# Reading a Binding Surface: Substitutions on a Minibinder for a TraR/DksA Family Regulator

The surface covered here is built mostly from helices. Its middle is greasy, with an aromatic ring, a leucine and small alanines. Around that lie charged residues of both signs, so a binder has to satisfy oil in one place and charge in another. The target is a TraR/DksA family transcriptional regulator from Pseudomonadota, and the binder is a 70-residue minibinder whose two helices do nearly all the touching.

Structures and outcomes alike come from a computational model that scores predicted interfaces; nothing here is measured.

Target sequence: MLTNTEIERFGFDLEERLQSVIKAIDAGSEDQQSIALDQSKVGRLSRMDALQQHAMSLGFVETLMREKRRLEAALARMERSDFGICCKCGDYVQRERLEVDPAVPFCGECQHALEEKRQDRR

Starting binder sequence: HPLSAADQDRQILQIMQSKIPELEAAIEELESSGGDEEAIEAKKQKLKKYKFFAPVFEELIEKQELLQQQ

The two are predicted to dock like this:
């Protein structure tokens, strides 16, 4: 039930979000290189602080790379004319879900089912 | 492991949010006492990084929470 105008708006939103994530990844990656280069020149207490910073920077990049992959997949679905179609069941993804996050791959029902399976697997 | 990716993102944000006021207070104390300029600059760079990433994580977490309400 998405209009062509709505699909174009979501495409613009996806592109903007992707550019923002790429910029953030680049900022975090420069920090990783700087930390790695300086470790040989620091004292023991400074090394502990630098290792903590390194772990935080890896976390930033990991989270943002995950987000980047989601955005790229959503743009690929748009290229195939599959945007707004649940990747699991083939039903329409609810508009309210796409307004919050145009990169979601599943409708609310399939997302809930996947979350229940994760809890059961332990 | 009970922690999801969303839980990990929340932990990272909480660390940044706690470190920001600590860094601000430490910078202010060093500046007012005539502390080492190199130490001050290092803390300012760390603060700038956390202030850059914290709102990015806030947005990611907010949309995750809104989706869970649907």
């Amino acid at each position: 039930m998405l209009t062509n105008t709505e699909i174009e708006r979501f495409g613009f939103d996806l592109e903007e979000r992707l550019q923002s994530v790429i910029k953030a990844i680049d900022a975090g990656s420069e920090d990783q290189q700087s930390i790695a280069l300086d470790q040989s020149k620091v004292g023991r207490l400074s090394r502990m602080d630098a290792l903590q910073q390194h772990a935080m920077s890896l976390g930033f990049v990991e989270t943002l790379m995950r987000e980047k992959r989601r955005l790229e997949a959503a743009l690929a679905r748009m290229e195939r004319s599959d945007f707004g179609i649940c990747c699991k069941c083939g039903d329409y993804v609810q508009r309210e879900r796409l307004e919050v996050d145009p990169a979601v791959p599943f409708c609310g029902e399939c997302q809930h089912a996947l979350e229940e399976k994760r809890q059961d697997r332990r | 492991h009970p922690l999801s990716a969303a839980d990990q993102d929340r932990q990272i944000l909480q660390i940044m949010q706690s470190k920001i006021p600590e860094l601000e207070a430490a910078i202010e104390e060093l500046e007012s006492s005539g502390g080492d300029e190199e130490a001050i600059e290092a803390k300012k760079q760390k603060l700038k990084k956390y202030k850059f990433f914290a709102p990015v994580f806030e947005e990611l977490i907010e949309k995750q929470e809104l989706l869970q309400q649907q």

In the starting model, binder helix 1 sets Asp9 beside target Thr63 and Arg66, while Ile12, Ile15 and Met16 cover target Met56, Gly59 and Phe60. Binder helix 2 runs from Lys46 and Lys49, near target Asp49 and Asp31, through Tyr50, Phe52, Phe53 and Phe57 over the greasy middle. It ends with Lys63, Leu66 and Leu67 near target Arg97, Val100 and Asp101.

Each variant below changes one residue of the template, the best design so far. A substitution is carried forward only if its variant ranks better.

## F53D

Phe53 is on binder helix 2. What happens when a small, charged aspartate takes the place of this large aromatic residue?

Prediction: the variant ranks far worse, and the template is unchanged. Phe53 rests against target Ala24, Gly28, Phe60 and Leu64. With Asp53 the model finds no placement it trusts, so there are no new contacts to compare. A likely reason is that a negative charge suits this greasy pocket poorly.

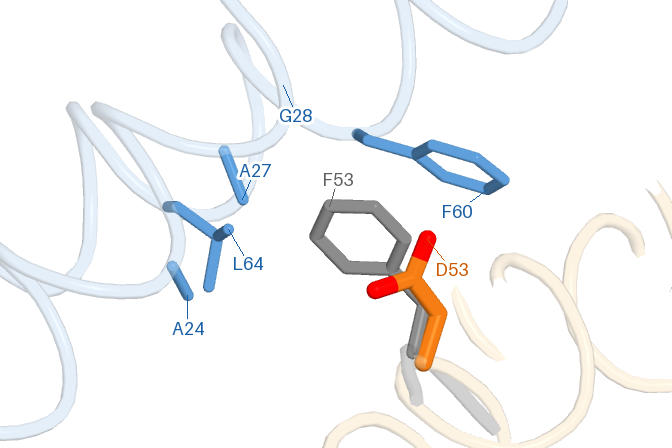
The F53D variant laid onto the earlier design's pose, with the old side chain in gray, the new one in orange, and target residues Ala24, Ala27, Gly28, Phe60 and Leu64 in blue. These views use one predicted model apiece and draw its polar contacts as dashes; the description keeps to bonds found in a majority of the models.

## K63R

Lys63 lies further along helix 2. Does arginine, which is also positively charged, do the same job?

Prediction: about the same rank, so lysine stays. Both side chains form salt bridges with target Glu67 and Asp101, touch Val100, and sit near the like charges of Arg17 and Arg70. Asp9 of the binder loses its packing against target Thr63. The shared positive charge probably explains the similar result.

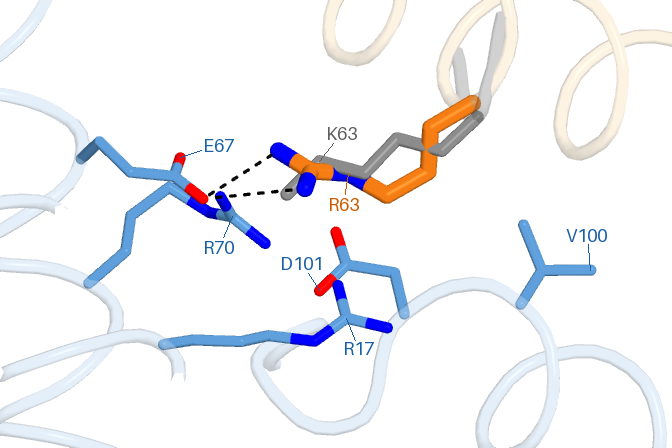
K63R beside target residues Arg17, Glu67, Arg70, Val100 and Asp101.

## S18E

Ser18 is on helix 1. What does a longer, negatively charged glutamate change?

Prediction: this variant ranks better, and S18E joins the template. Neither Ser18 nor Glu18 holds a steady contact with the target. The one recorded change is elsewhere, where binder Lys49 now also lies against target Gln53. The contacts do not really explain the gain.

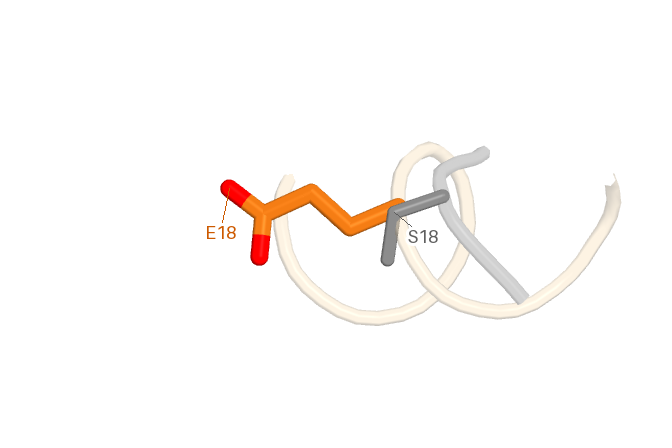
S18E on helix 1, where no target residue is close enough to be drawn.

## V56I

The template now carries Glu18. On helix 2, Val56 becomes isoleucine, which is one carbon larger. Does the extra bulk matter?

Prediction: predicted affinity is higher, and V56I is carried forward alongside S18E. Val56 only grazes target Leu64, while Ile56 grazes both Leu64 and Ala24. Elsewhere, Lys49 lets go of target Gln53 and Phe53 lets go of Ala24. The slightly larger greasy side chain may help, but the contact changes are mixed and leave the cause open.

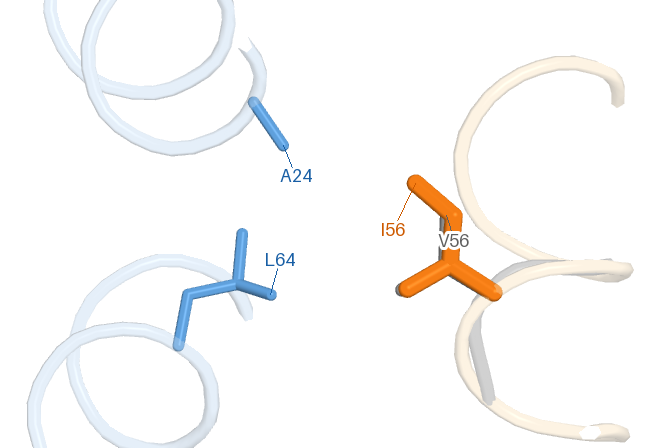
V56I beside target residues Ala24 and Leu64.

## Q68D

The template now holds Glu18 and Ile56. Near the end of helix 2, what if neutral Gln68 becomes a negatively charged aspartate?

Prediction: the rank hardly moves, and glutamine stays. Gln68 makes only slight contact with target His112. Asp68 instead comes near target Glu115, another negative charge. That is not an attractive pairing, yet it seems to cost little, perhaps because the original contact is so weak.

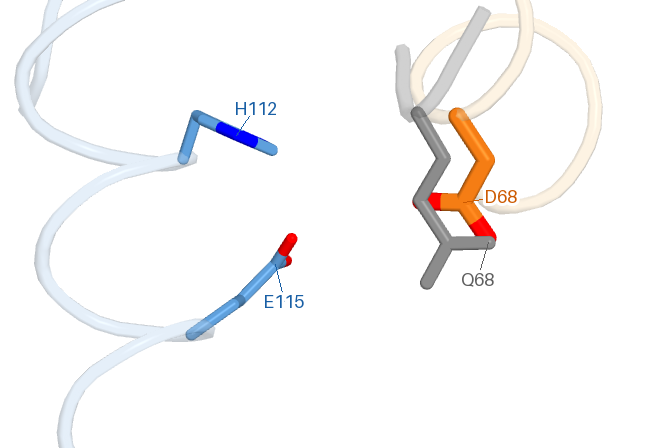
Q68D beside target residues His112 and Glu115.

## Y50T

Tyr50 sits on helix 2. Can threonine, much smaller and without a ring, replace it?

Prediction: predicted affinity is far lower, and tyrosine stays. Tyr50 lies against target Phe60, whereas Thr50 has no steady contact. Other contacts go too: Ala5 leaves target Arg66, Lys49 leaves Phe60, and Phe52 leaves Ala27. Threonine is probably too small to fill the space left by the aromatic ring.

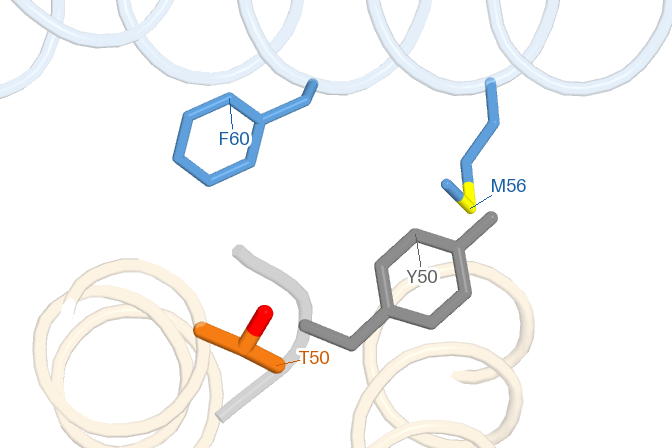
Y50T beside target residues Met56 and Phe60.

## A5Q

Ala5 is near the start of helix 1. Would a longer, polar glutamine serve better?

Prediction: the variant ranks worse, though not drastically, and alanine stays. Ala5 packs against target Arg66; Gln5 keeps that packing and adds a hydrogen bond to the same residue. Binder Phe53 also regains Ala24, and binder Glu59 forms a salt bridge with target Arg17. On contacts alone this looks like an improvement, so they do not explain the drop.

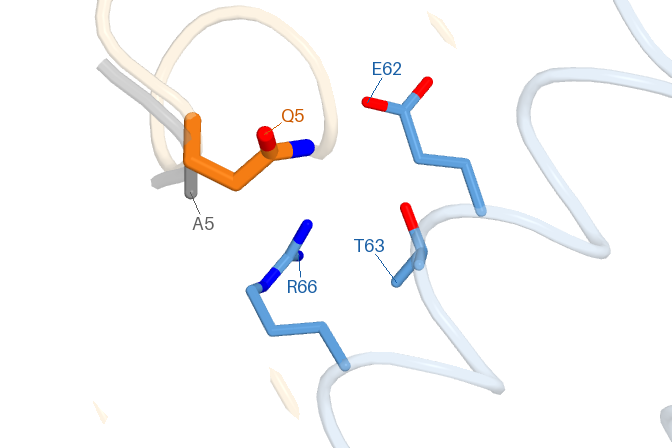
A5Q beside target residues Glu62, Thr63 and Arg66.

## K63R on the current template

The same exchange returns, this time with Glu18 and Ile56 in place. Does the new background alter the answer?

Prediction: again there is little to separate the two, and lysine remains. In this template Lys63 has a salt bridge with target Glu67 and packs against Asp101. Arg63 keeps both, adding a salt bridge with Asp101 and contact with Val100, while Asp9 loses its packing on Thr63. Either positive side chain seems able to serve next to these acids.

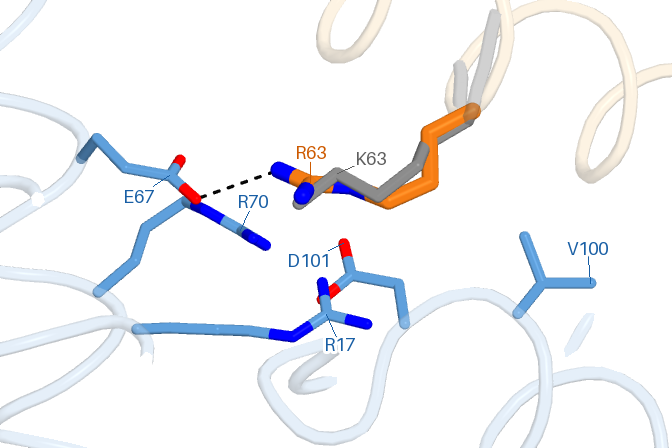
K63R on the updated template, beside target residues Arg17, Glu67, Arg70, Val100 and Asp101.

## S32A

Ser32 is on helix 1. What follows from removing its hydroxyl group?

Prediction: no real change in rank, so serine is kept. Neither Ser32 nor Ala32 has a steady contact with the target, and no contact changes elsewhere. A small substitution away from the interface plausibly has little to disturb.

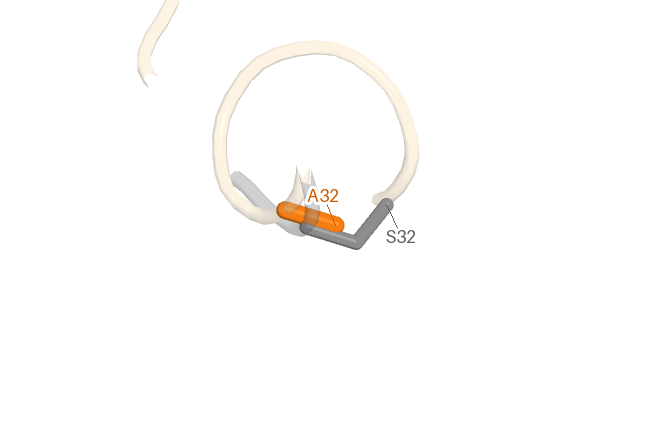
S32A on helix 1, with no target residue close enough to be drawn.

## Q68A

Back at position 68, what if the side chain is cut down to alanine?

Prediction: the variant ranks level with the template, which keeps Gln68. The slight touch on target His112 disappears and nothing steady replaces it. The original contact probably contributes little.

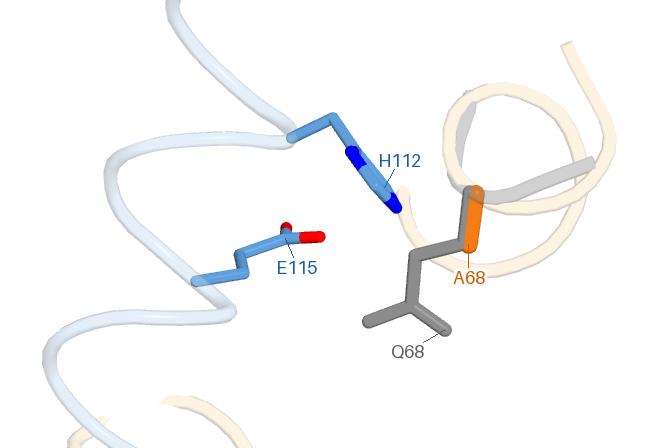
Q68A beside target residues His112 and Glu115.

## A5D

Position 5 also comes up again. How does a negatively charged aspartate compare with alanine?

Prediction: predicted affinity is about equal, and alanine stays. Asp5 still packs against target Arg66 and gains a salt bridge with it. Opposite charges make that pairing sensible, but here it brings no clear predicted benefit, and the contacts do not say why.

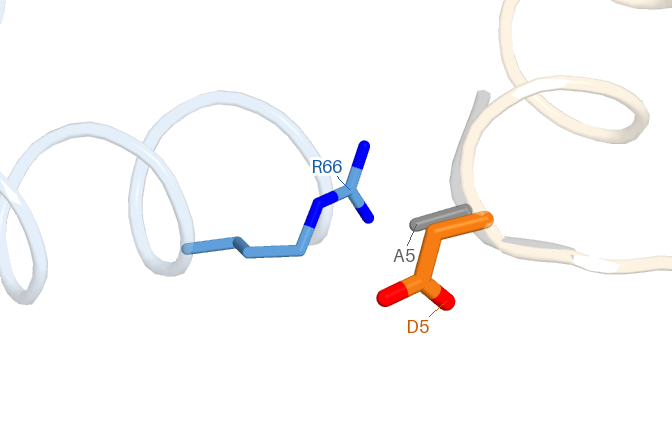
A5D beside target residue Arg66.

## Q68L

What does a greasy leucine do at position 68?

Prediction: another near tie, with glutamine retained. Leu68 gives up the light touch on target His112 and packs against Glu115 instead. A greasy side chain gains little from a charged neighbor, which may be why the new contact does not help.

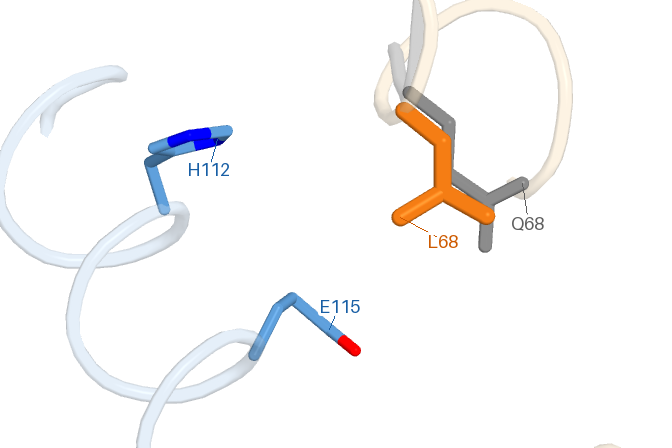
Q68L beside target residues His112 and Glu115.

## K63F

At position 63, what if the positive charge gives way to an aromatic ring?

Prediction: the variant falls far behind, and lysine stays. The salt bridge with target Glu67 and the packing on Asp101 are lost. Phe63 lies against target Arg17 and Val100 instead, and binder Leu67 picks up Asp101. The likely problem is the missing positive charge, since arginine, which keeps it, ranks about level with lysine.

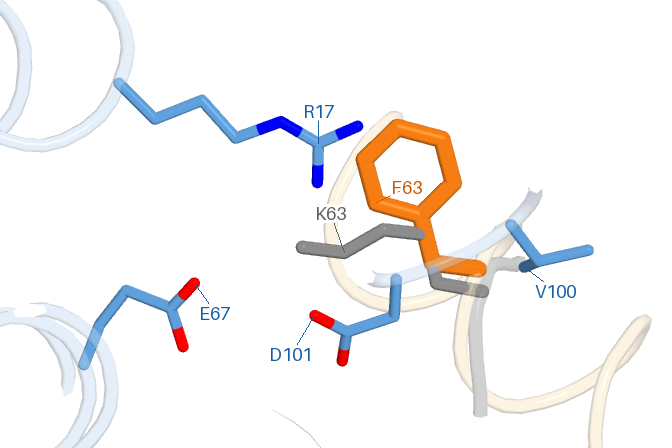
K63F beside target residues Arg17, Glu67, Val100 and Asp101.

## Q68N

Asparagine is glutamine shortened by one carbon. Is that enough to matter at position 68?

Prediction: rank is essentially unchanged, and Gln68 remains. Asn68 has no steady contact with the target, where Gln68 had only a faint one with His112. So little is lost that a similar rank is unsurprising.

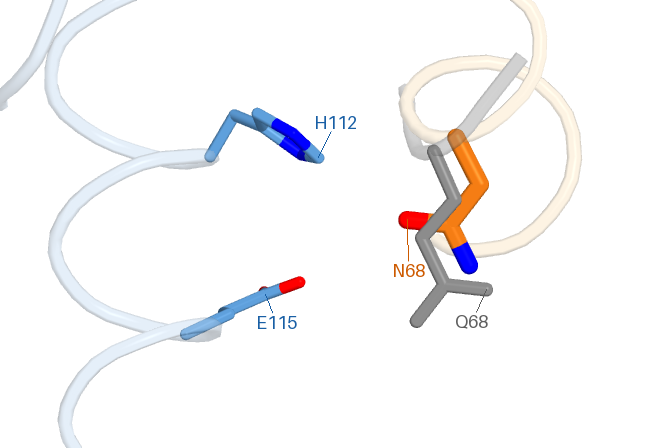
Q68N beside target residues His112 and Glu115.

## D9S

Asp9 is on helix 1. Can serine, still polar but uncharged, stand in for it?

Prediction: far worse, so aspartate stays. Asp9 has a hydrogen bond to target Thr63, packs against it, and forms a salt bridge with Arg66. Ser9 merely skims Thr63. Elsewhere, Ala5 loses Arg66, while Met16 and Lys49 lose Phe60; Lys49 gains Ala27 and a salt bridge with Glu30, and Phe52 gains Ser20. Neutral serine cannot replace the charge pairing with Arg66, which probably matters here.

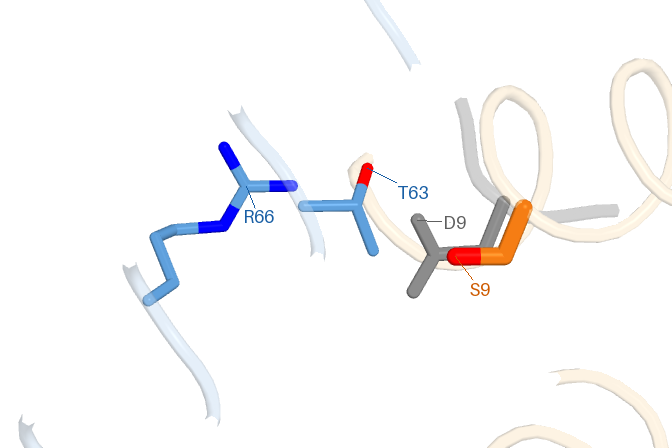
D9S beside target residues Thr63 and Arg66.

## Q68H

Histidine brings a ring to position 68. Does that find a better partner?

Prediction: no clear difference in rank, and the template stands. The faint contact shifts from target His112 to Glu115, and Asp9 loses its packing on Thr63. One weak contact replaces another, which fits the flat result.

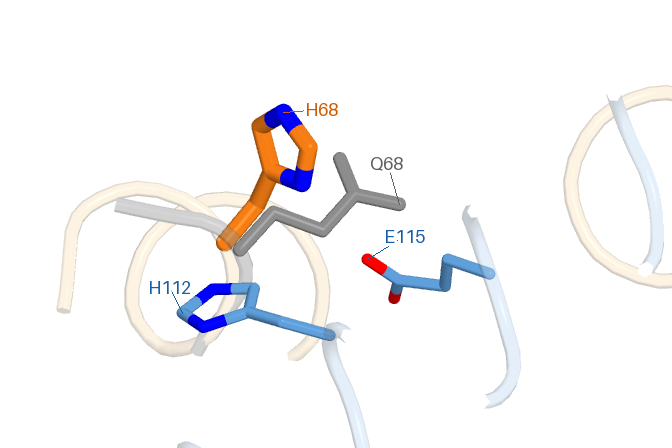
Q68H beside target residues His112 and Glu115.

## L67F

Leu67 is on helix 2. Both leucine and phenylalanine are greasy, so does the larger, ringed one fit?

Prediction: predicted affinity drops a long way, and leucine stays. Leu67 packs against target Arg97, Val100 and Val104. For Phe67 the model gives no placement firm enough to read contacts from. The bulkier ring may not fit the space leucine uses.

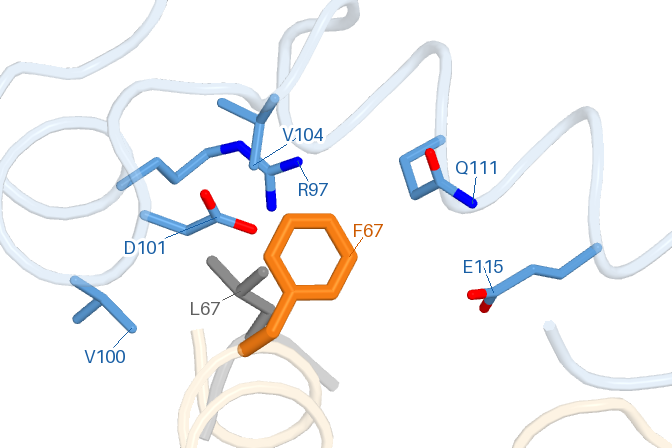
L67F beside target residues Arg97, Val100, Asp101, Val104, Gln111 and Glu115.

## F52V

Next to Phe53 is Phe52. Is valine, greasy but smaller, enough there?

Prediction: the variant ranks far below the template, and phenylalanine stays. Phe52 covers target Ala24 and Ala27; Val52 reaches only Ala24. Lys46 gains a hydrogen bond to Gln53, Phe53 regains Ala24, and the backbone of Ile56 hydrogen-bonds to Arg17. Against that, Ala5 loses Arg66, and Lys63 loses its salt bridge with Glu67 and its closeness to Arg70. Valine probably covers too little of the alanine surface.

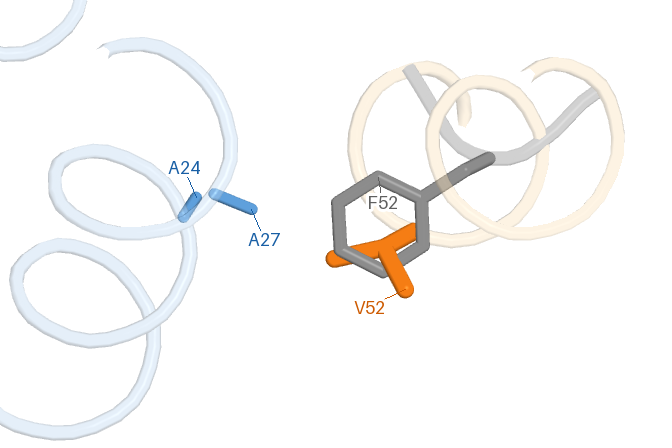
F52V beside target residues Ala24 and Ala27.

## D9W

Finally, position 9 receives tryptophan, large and aromatic. Can bulk make up for charge?

Prediction: it ranks far worse, and Asp9 stays. Trp9 still packs against target Thr63, but the hydrogen bond there and the salt bridge with Arg66 are gone. Phe53 gains Ala24 and Ala27, while Ala5 loses Arg66 and both Lys49 and Tyr50 lose Phe60. As with serine, the missing negative charge is the likely weakness.

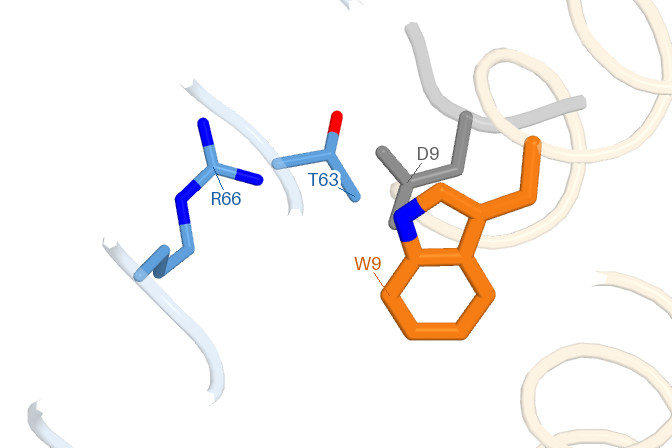
D9W beside target residues Thr63 and Arg66.

## The resulting design

The best design is the starting binder with S18E and V56I, and it ranks better than the start. Its interface is modelled with confidence, though whether it binds in reality is unknown.

Final binder sequence: HPLSAADQDRQILQIMQEKIPELEAAIEELESSGGDEEAIEAKKQKLKKYKFFAPIFEELIEKQELLQQQ

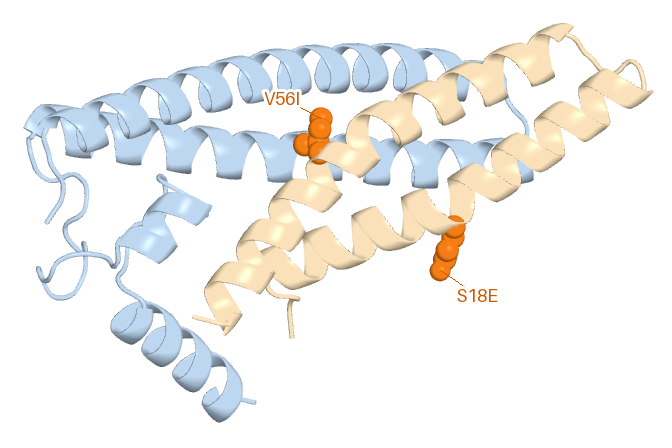
The whole final complex, with the target in pale blue, the binder in pale orange, and the side chains that differ from the start, Glu18 and Ile56, as orange spheres.

## What this target wants from a binder

The predictions favor a greasy, well-filled center. Binder Phe52 and Phe53 cover the target's Ala24, Gly28, Phe60 and Leu64 region, and Tyr50 covers Phe60. Valine at 52, aspartate at 53 and threonine at 50 all rank far worse, so large aromatic side chains look like the safe choice, although only one replacement is tried at each position. Size has limits, however: at position 67, near target Val100 and Val104, leucine is favored over phenylalanine.

Around that center, charge should match its neighbor. Position 9 favors aspartate, facing target Arg66 and Thr63, and both uncharged replacements rank far worse. Position 63 favors a positive charge near target Glu67 and Asp101, where lysine and arginine do about equally well and phenylalanine does not.

Added contacts are no guarantee. At position 5, alanine and aspartate are predicted to be similar, while glutamine ranks worse despite an extra hydrogen bond. Position 68 tolerates every replacement tried, and position 32 tolerates alanine, so neither appears to carry the interface. Glutamate at 18 and isoleucine at 56 are favored over the original residues, but for reasons the contacts leave unclear.

What the predictions advise against is charge in the greasy center, shrinking its aromatic residues, and removing the charges that pair with target Arg66 and Glu67.